# Reading an antibody's interface with RuvA, one swap at a time

The surface we are looking at combines an exposed loop, a short helix nearby, and a neighboring helical stretch carrying both greasy and charged side chains. It belongs to RuvA from Bacilli, a subunit of the Holliday junction branch migration complex, and our binder is an antibody Fv. Every structure and binding outcome here comes from computational prediction, not from measurement.

The target sequence: MYEYFEGIVTVITPSYIVVDVNGVGYKVYSPTPFAYQKGDKAKIFIEQVVRDTGITLYGFQSEDDKGLFLKLLSVSGIGPKSALAIMAAEDANSLAEAIEQGEVKYLTRFPGVGKKTASQIVLDLKGKLRDYVARLDRQDEEQGNISPALNDALLALIALGYTQKEVDRITTKLEEVNADTADQYIKKGLALLLKK

The starting design: VH: EVQLVESGGGLVQPGGSLRLSCAASGFTRRRHSMSWVRQAPGKGLEWVSLIFDKNGNTYYADSVKGRFTISRDNSKNTLYLQMNSLRAEDTAVYYCARARIGFSMIYFDVWGQGTLVTVSS VL: DIQMTQSPSSLSASVGDRVTITCQASQDINFLLNWYQQKPGKAPKLLIYDASRLHTGVPSRFSGSGSGTDFTFTISSLQPEDIATYYCQQYYGFPFTFGQGTKVEIK

This is the structural model for those sequences.
Amino acid sequence: MYEYFEGIVTVITPSYIVVDVNGVGYKVYSPTPFAYQKGDKAKIFIEQVVRDTGITLYGFQSEDDKGLFLKLLSVSGIGPKSALAIMAAEDANSLAEAIEQGEVKYLTRFPGVGKKTASQIVLDLKGKLRDYVARLDRQDEEQGNISPALNDALLALIALGYTQKEVDRITTKLEEVNADTADQYIKKGLALLLKK
Amino acid sequence: EVQLVESGGGLVQPGGSLRLSCAASGFTRRRHSMSWVRQAPGKGLEWVSLIFDKNGNTYYADSVKGRFTISRDNSKNTLYLQMNSLRAEDTAVYYCARARIGFSMIYFDVWGQGTLVTVSS
Amino acid sequence: DIQMTQSPSSLSASVGDRVTITCQASQDINFLLNWYQQKPGKAPKLLIYDASRLHTGVPSRFSGSGSGTDFTFTISSLQPEDIATYYCQQYYGFPFTFGQGTKVEIK
Repeated sequence: MYEYFEGIVTVITPSYIVVDVNGVGYKVYSPTPFAYQKGDKAKIFIEQVVRDTGITLYGFQSEDDKGLFLKLLSVSGIGPKSALAIMAAEDANSLAEAIEQGEVKYLTRFPGVGKKTASQIVLDLKGKLRDYVARLDRQDEEQGNISPALNDALLALIALGYTQKEVDRITTKLEEVNADTADQYIKKGLALLLKK
Repeated sequence: EVQLVESGGGLVQPGGSLRLSCAASGFTRRRHSMSWVRQAPGKGLEWVSLIFDKNGNTYYADSVKGRFTISRDNSKNTLYLQMNSLRAEDTAVYYCARARIGFSMIYFDVWGQGTLVTVSS
Repeated sequence: DIQMTQSPSSLSASVGDRVTITCQASQDINFLLNWYQQKPGKAPKLLIYDASRLHTGVPSRFSGSGSGTDFTFTISSLQPEDIATYYCQQYYGFPFTFGQGTKVEIK
């Protein structure tokens, strides 16, 4: 059983990558193949699935992502393809929120997820995604997508009763603000929201 | 409602440079991958370039590698295509498009109106 | 590069006719194929993704089928507003490639 590969990414497709490990090219299915570039040296965490039809390798950028995949697979009615489709979702925070609030309709948007399976996802995973979401937020902060102070301010505006749409409307302007603290961002955000 | 508007097209001589812009409204750019697709007059569609939303990884057609650069400006919610060493065969209408990327799923669901680039002496 | 070959290059049909367009890939692309509609002077519009899945808001008279190398796009009952050029597009690998297009006209 492979725990991880460390090698060079030589092929990228919409569903899988090929990782060259000391001259052996392994085909590895990924929820986010475009997170890699050809020629990258990468460490890829592997879940090997052995079936009568062959061996399939699923690969993840972190142990936390692999853990999420395994949690999804543990849900009755979720196979590897559905688990990868859920993990490929554009907005991990919306996924976590939908699970926490029991929003079955949102979950049925994923391939292979009907109403029964969506309800089972909520039942099995409610309260179990907090660490994963926290790590995604740290990754976004480290990559410079948004600052910790800005992120805290956006969450505070939601807590004050503004809708996600209202906050999204002003987020681009807030990104232009040269501020050090969440309080500075909140003050500017409130001013923008009150102007209309 | 998501809307894309291209600009910056025009007439340029071979070997010249041009920068196309694509102004996006109705969505945040951190949530969307974007692509350029071109169409020579009277011809079919040709994919040019793509930028991935999470980490900014970029991908290019072989015909434009080394000459074109896709980029974005977070402060202006704008996608760019810097085109250098232009050739006559680069003459086309250039579309920007939103790329929806999921597991085994990539499609362009929102397109701009296009901007014409003519490379002629 | 994966070459996509459409047939026919053009066709004329009457309102209400069943129209069929084929797309052949130069290698197995599984089901990783989209269909786009482009009306004259307009940007392309997504109709079908994953070979057979209808995009939101697209009329049910449009359908797609196939896998591997051979794909079919069908308009079950041609309407006047369906005058356009139709493109298949693979996304199995880079570079993404389109078919040359099929122009559909009303007799």

Numbering runs sequentially along each chain, without an antibody numbering scheme. Binder residues carry VH or VL, and unprefixed residues belong to the target. We compare each mutant with the parent sequence, meaning the best design so far.

At the outset, VH Phe52, VH Ile101, VH Ile106 and VL Phe94 gather around the target's Phe34. VH Phe103 lies against a patch that includes Lys81, Leu84 and Ala85, and VH Arg100 forms a salt bridge with Glu90.

## VH Asn55→Tyr

Here's the takeaway for VH Asn55→Tyr: predicted binding deteriorates. In the parent sequence, this CDR-H2 asparagine hydrogen-bonds to the backbone of Ala35. The mutant has no reliable pose to inspect, but a plausible reading is that tyrosine's hydroxyl sits too far out to replace the short amide. We keep asparagine.

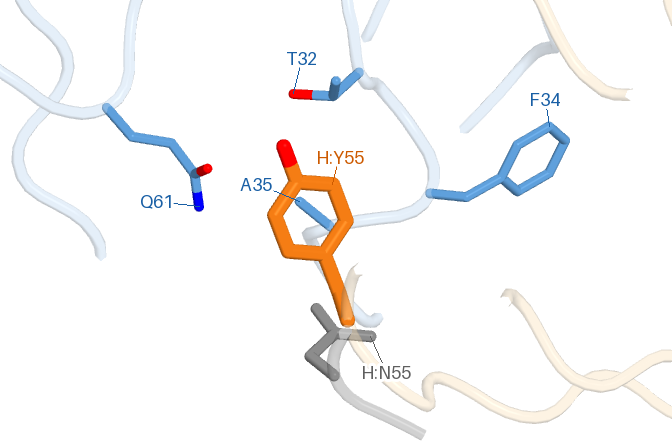
VH Asn55→Tyr is laid onto the parent's pose near Phe34 and Ala35, with the old side chain gray, the new one orange and target residues blue. Dashes in these pictures mark polar contacts in a single prediction; some don't hold up in repeat predictions, and the text doesn't count them.

## VH Asn55→Val / VH Gly102→Met / VL Tyr92→Phe

Together, these swaps yield a binder predicted to be looser, with no dependable pose. Valine cannot make the side-chain hydrogen bond to Ala35. Methionine adds bulk in CDR-H3 where glycine only grazed Pro14 and Ala88, and phenylalanine removes a CDR-L3 hydroxyl near Thr13, Pro14 and Tyr16. We cannot divide the blame, and none is kept.

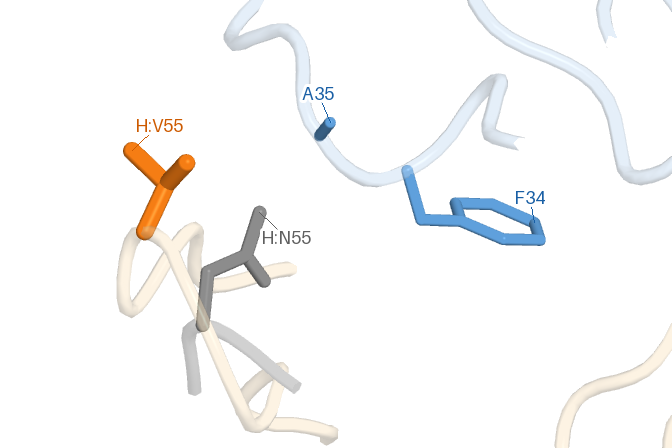
VH Asn55→Val is shown with the target's Phe34 and Ala35.

## VH Asn55→Met

The prediction places VH Asn55→Met below the parent sequence, so we drop it. Again the pose is uncertain. Methionine is flexible, yet offers no donor to the Ala35 backbone. All three replacements here lack asparagine's compact amide, which suggests that this spot wants a precisely placed polar group.

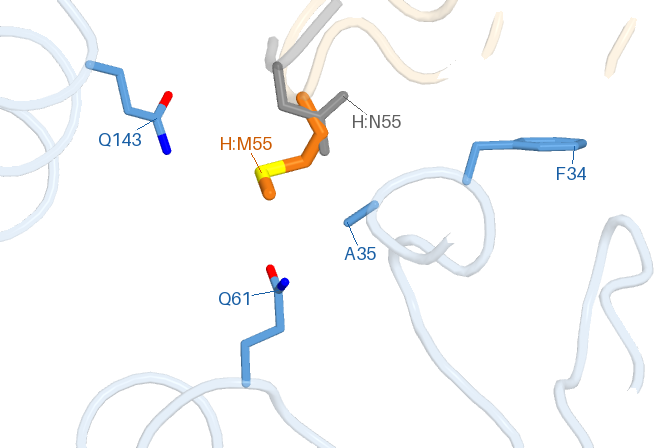
VH Asn55→Met is overlaid on the parent's pose beside Phe34, Ala35, Gln61 and Gln143.

## VL Leu32→Phe

For VL Leu32→Phe, the takeaway is that predicted binding improves greatly. Leucine in CDR-L1 made no consistent contact, whereas phenylalanine rests against Pro14. Proline's ring is a good partner for an aromatic face, which probably explains much of the gain.

The rest of the interface adjusts too. VL Phe96 now meets Phe34, VL Tyr92 meets Thr13, and VH Tyr59 meets Gln37. VH Phe103 leaves Tyr29, and VH Arg100 is no longer close to the like-charged Arg109. This mutant becomes the parent sequence.

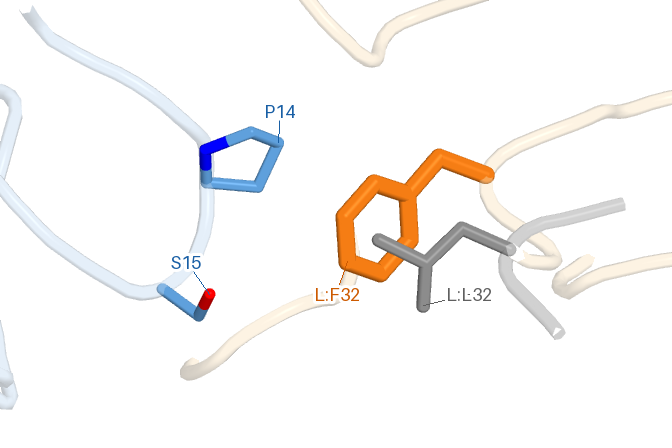
VL Leu32→Phe is shown beside Pro14 and Ser15.

## VH Phe52→Tyr

Applied to this binder, VH Phe52→Tyr yields about the same predicted affinity. Either ring in CDR-H2 lies against Phe34 and Ala35, so the hydroxyl seems merely tolerated. Elsewhere, a salt bridge from VH Arg30 to Asp91 appears, while VL Tyr92 loses a hydrogen bond to Tyr16 and VL Phe96 slips off Phe34. Phenylalanine stays.

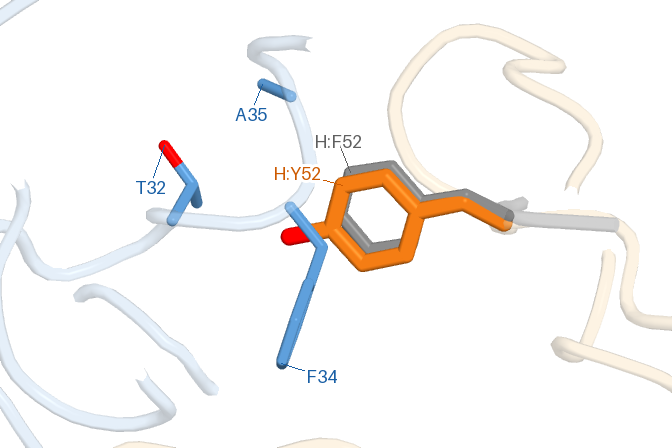
VH Phe52→Tyr is shown with the target's Thr32, Phe34 and Ala35.

## VH Asn57→Tyr / VL Tyr91→Lys / VL Phe94→Ile

This combination falls far below the parent sequence in predicted binding, and no trustworthy pose emerges. VH Asn57 had hydrogen-bonded to the backbone of Phe34 and Ala35, VL Tyr91 had covered Pro14, and VL Phe94 had touched Phe34. Losing the amide, putting a charge beside proline or shrinking the ring could each be costly. We discard all three without knowing which matters most.

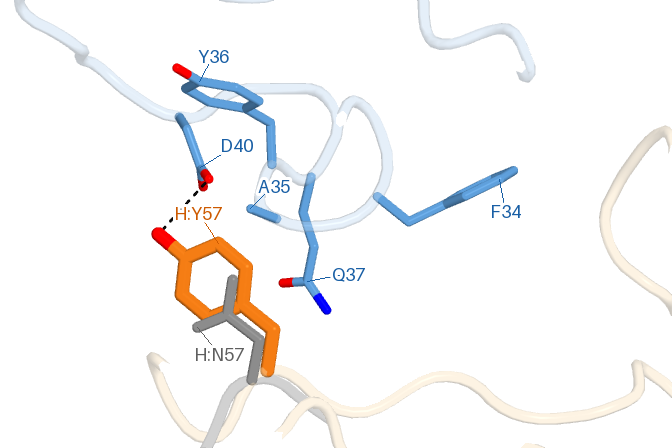
VH Asn57→Tyr is shown near Phe34, Ala35, Tyr36 and Gln37.

## VL Phe96→Ile

The takeaway for VL Phe96→Ile is that predicted binding deteriorates sharply. This CDR-L3 ring sat against Phe34, and without it the model finds no convincing pose. Isoleucine is also hydrophobic, so the likely requirement is the reach and flat shape of the ring. We retain phenylalanine.

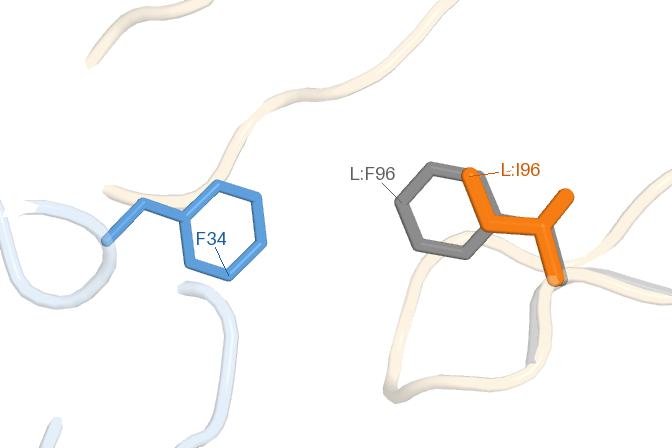
VL Phe96→Ile is laid onto the parent's pose next to Phe34.

## VH Tyr59→Ser

VH Tyr59→Ser yields a binder expected to be much looser, and we leave it behind. The CDR-H2 tyrosine hydrogen-bonded to the backbone of Phe34 and Tyr36 while leaning on Gln37. The mutant's pose is unresolved, but serine presumably holds its hydroxyl too far from that backbone and has no ring to fill the gap.

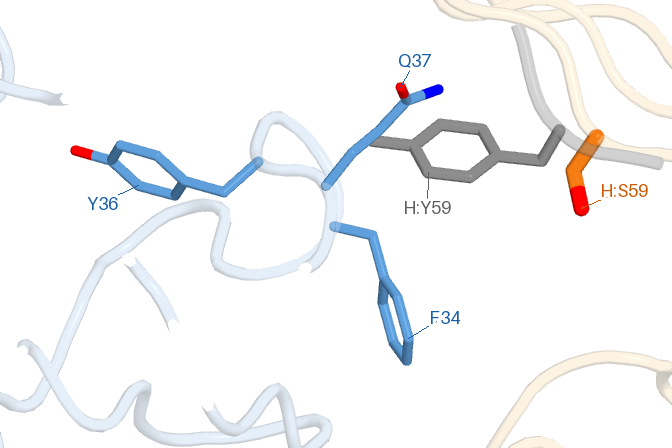
VH Tyr59→Ser is shown with Phe34, Tyr36 and Gln37.

## VH Ser104→Glu

Modelling puts VH Ser104→Glu above the parent sequence. This CDR-H3 position keeps its backbone hydrogen bond with Pro14, and glutamate adds packing and a hydrogen bond to Ser15, plus a salt bridge with Lys81. A longer, acidic side chain suits this polar, positive corner. That apparently outweighs VL Tyr92 losing Thr13 and Tyr16, and VH Arg29 losing Leu154. We carry the swap forward.

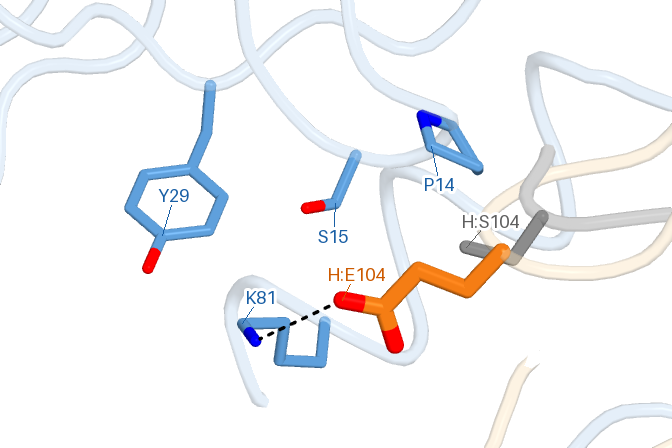
VH Ser104→Glu is shown with the target's Pro14, Ser15, Tyr29 and Lys81.

## VH Phe52→Leu / VH Tyr59→Phe / VL Phe32→Val

Here's the takeaway for this trio: predicted binding drops steeply, and the pose becomes unreliable. The swaps remove the ring against Phe34 and Ala35, the hydroxyl that bonded to the Phe34 and Tyr36 backbone, and the ring on Pro14. Each is a reasonable suspect, but this mutant isolates none. The parent sequence stands.

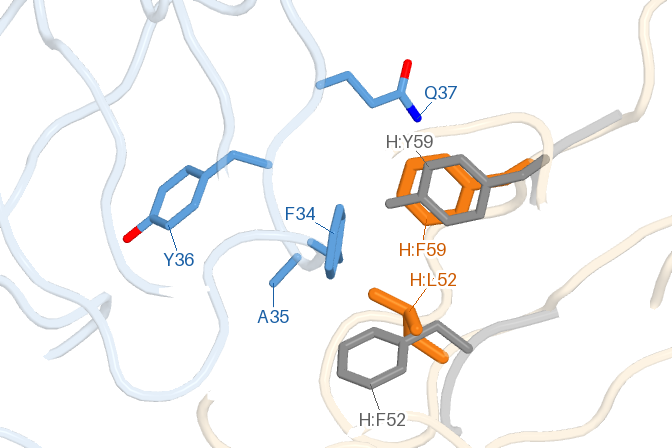
VH Tyr59→Phe and VH Phe52→Leu are shown beside Phe34, Ala35, Tyr36 and Gln37.

## VL Gly93→Leu

On this binder, VL Gly93→Leu yields tighter predicted binding. Glycine had no stable contact, and leucine only brushes Val11, Ile12 and Thr13, which hardly explains the result. Next door, however, VL Tyr92 recovers its packing on Thr13 and its hydrogen bond to Tyr16, and VH Tyr59 now rests on Phe34. Replacing a flexible glycine may steady CDR-L3. This is our new parent sequence.

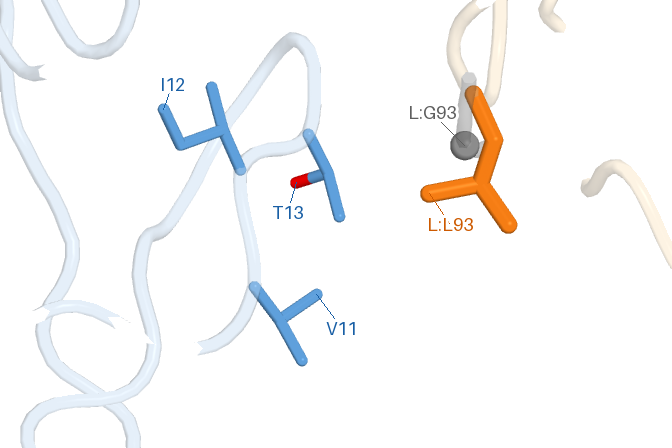
VL Gly93→Leu is shown alongside Val11, Ile12 and Thr13.

## VH Asp53→Ser / VH Met105→Thr / VH Ile106→Val

The prediction ranks these swaps together above the parent sequence. In CDR-H2, aspartate sat near the like-charged Glu90; serine removes that pairing, and its backbone hydrogen-bonds to Asn145. In CDR-H3, threonine skims Pro14 where methionine had no lasting contact, and valine keeps Phe34 while giving up Pro14.

CDR-H1 also gains contacts: VH Arg30 forms a salt bridge with Asp140, VH Arg31 bonds to the Gly144 backbone, and VH His32 bonds to Glu90. Relieved repulsion is an attractive explanation, but the credit belongs to the set, and we keep all three.

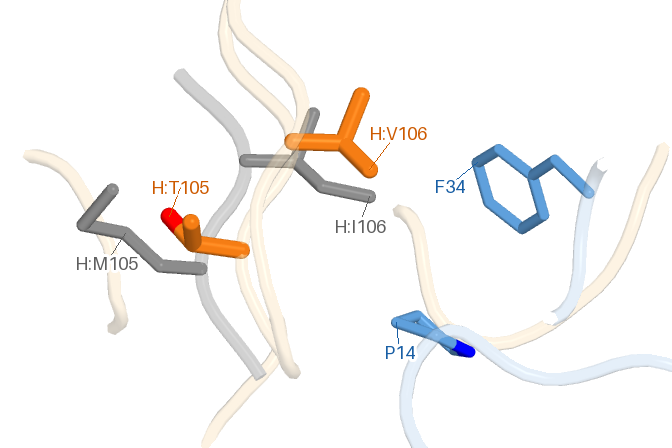
VH Ile106→Val and VH Met105→Thr are shown with Pro14 and Phe34.

## VL Tyr92→His

The takeaway for VL Tyr92→His is that predicted binding holds steady. Histidine preserves the packing on Thr13 but loses the hydrogen bond to Tyr16, so that bond appears dispensable here. Tyrosine stays.

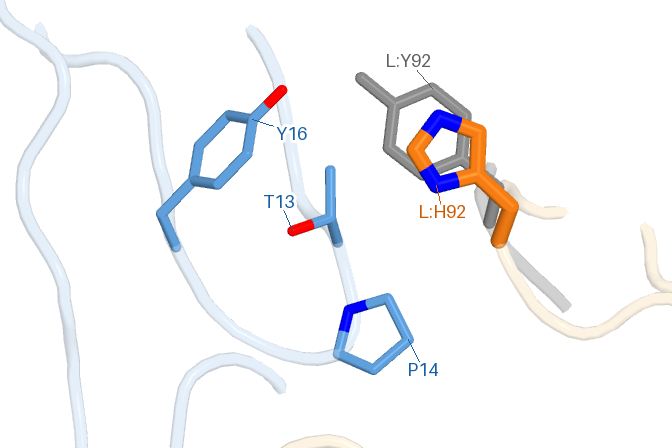
VL Tyr92→His is shown near Thr13, Pro14 and Tyr16.

## VL Phe94→Leu

VL Phe94→Leu yields a binder predicted to match the parent sequence, which we retain. Leucine still contacts Phe34, although VH Gly56 loses a backbone hydrogen bond to Gln143. A ring seems optional here, so we should not assume that its loss sank the earlier triple mutant with isoleucine at this position.

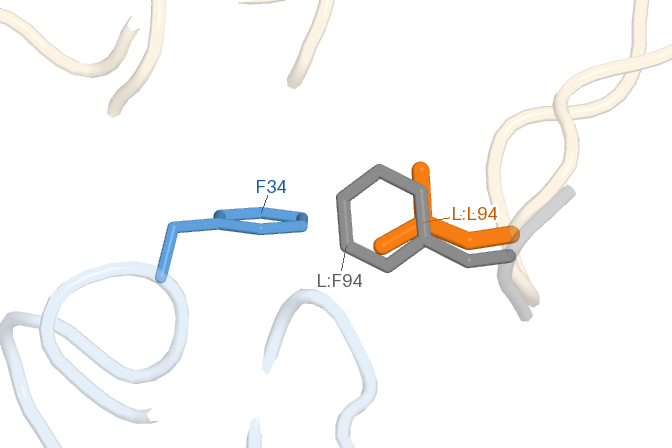
VL Phe94→Leu is shown next to Phe34.

## VL Phe32→Tyr

Modelling places VL Phe32→Tyr level with the parent sequence. The ring stays on Pro14 and gains a hydrogen bond to Ser15, while VH Arg29 picks up Thr171 and VH Tyr59 lets go of Gln37. An exposed hydrogen bond often just replaces one with water, so the ring is probably what counts. We keep phenylalanine.

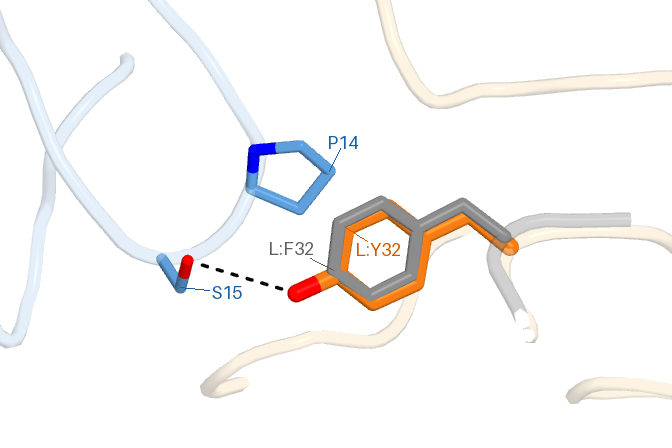
VL Phe32→Tyr is shown beside Pro14 and Ser15.

## VH Gly26→Ser

For VH Gly26→Ser, predicted binding is essentially unchanged. At this edge of CDR-H1, glycine grazed Glu176, and serine grazes Thr172 and Glu175. VH Phe27, VH Thr28 and VH Arg29 gain contacts along the same helix, but these peripheral additions seem to matter little. Glycine stays.

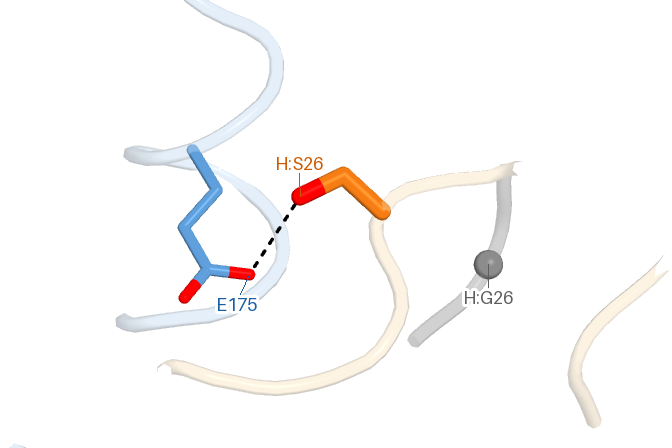
VH Gly26→Ser is shown near Glu175, with the old binder laid onto the new pose.

## What this target wants

The best design carries VL Leu32→Phe, VH Ser104→Glu, VL Gly93→Leu and VH Asp53→Ser / VH Met105→Thr / VH Ile106→Val. It is predicted to bind far better than the start, with a confidently modelled interface.

Its sequence: VH: EVQLVESGGGLVQPGGSLRLSCAASGFTRRRHSMSWVRQAPGKGLEWVSLIFSKNGNTYYADSVKGRFTISRDNSKNTLYLQMNSLRAEDTAVYYCARARIGFETVYFDVWGQGTLVTVSS VL: DIQMTQSPSSLSASVGDRVTITCQASQDINFFLNWYQQKPGKAPKLLIYDASRLHTGVPSRFSGSGSGTDFTFTISSLQPEDIATYYCQQYYLFPFTFGQGTKVEIK

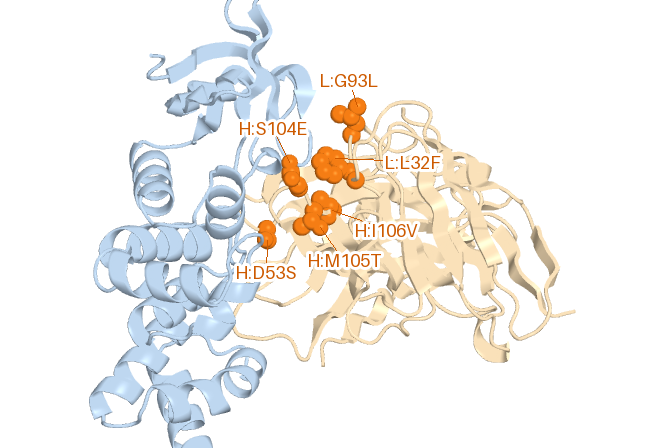
The whole final complex shows the target in pale blue and the binder in pale orange, with side chains that differ from the start as orange spheres.

The predictions favor a hydrophobic enclosure around Phe34, with phenylalanine at VL 96, either phenylalanine or tyrosine at VH 52, and phenylalanine or leucine at VL 94. The target backbone from Phe34 to Tyr36 calls for well-placed donors: VH Asn55, VH Tyr59 and, on less direct evidence, VH Asn57.

At Pro14, the predictions favor an aromatic ring at VL 32, alongside VL Tyr91, with leucine preferred to glycine at nearby VL 93. At Lys81 they favor glutamate at VH 104. Its neighbor VH Phe103 covers Leu84 and Ala85, though it was never varied. The acidic patch of Glu90, Asp91 and Asp140 pairs with VH Arg100 and VH Arg30, and is probably a poor place for a binder carboxylate.

Above all, the predictions argue against trading the rings at VL 32 and VL 96 for aliphatic side chains, shortening VH Tyr59, or replacing the amide of VH Asn55 with something bulky or greasy.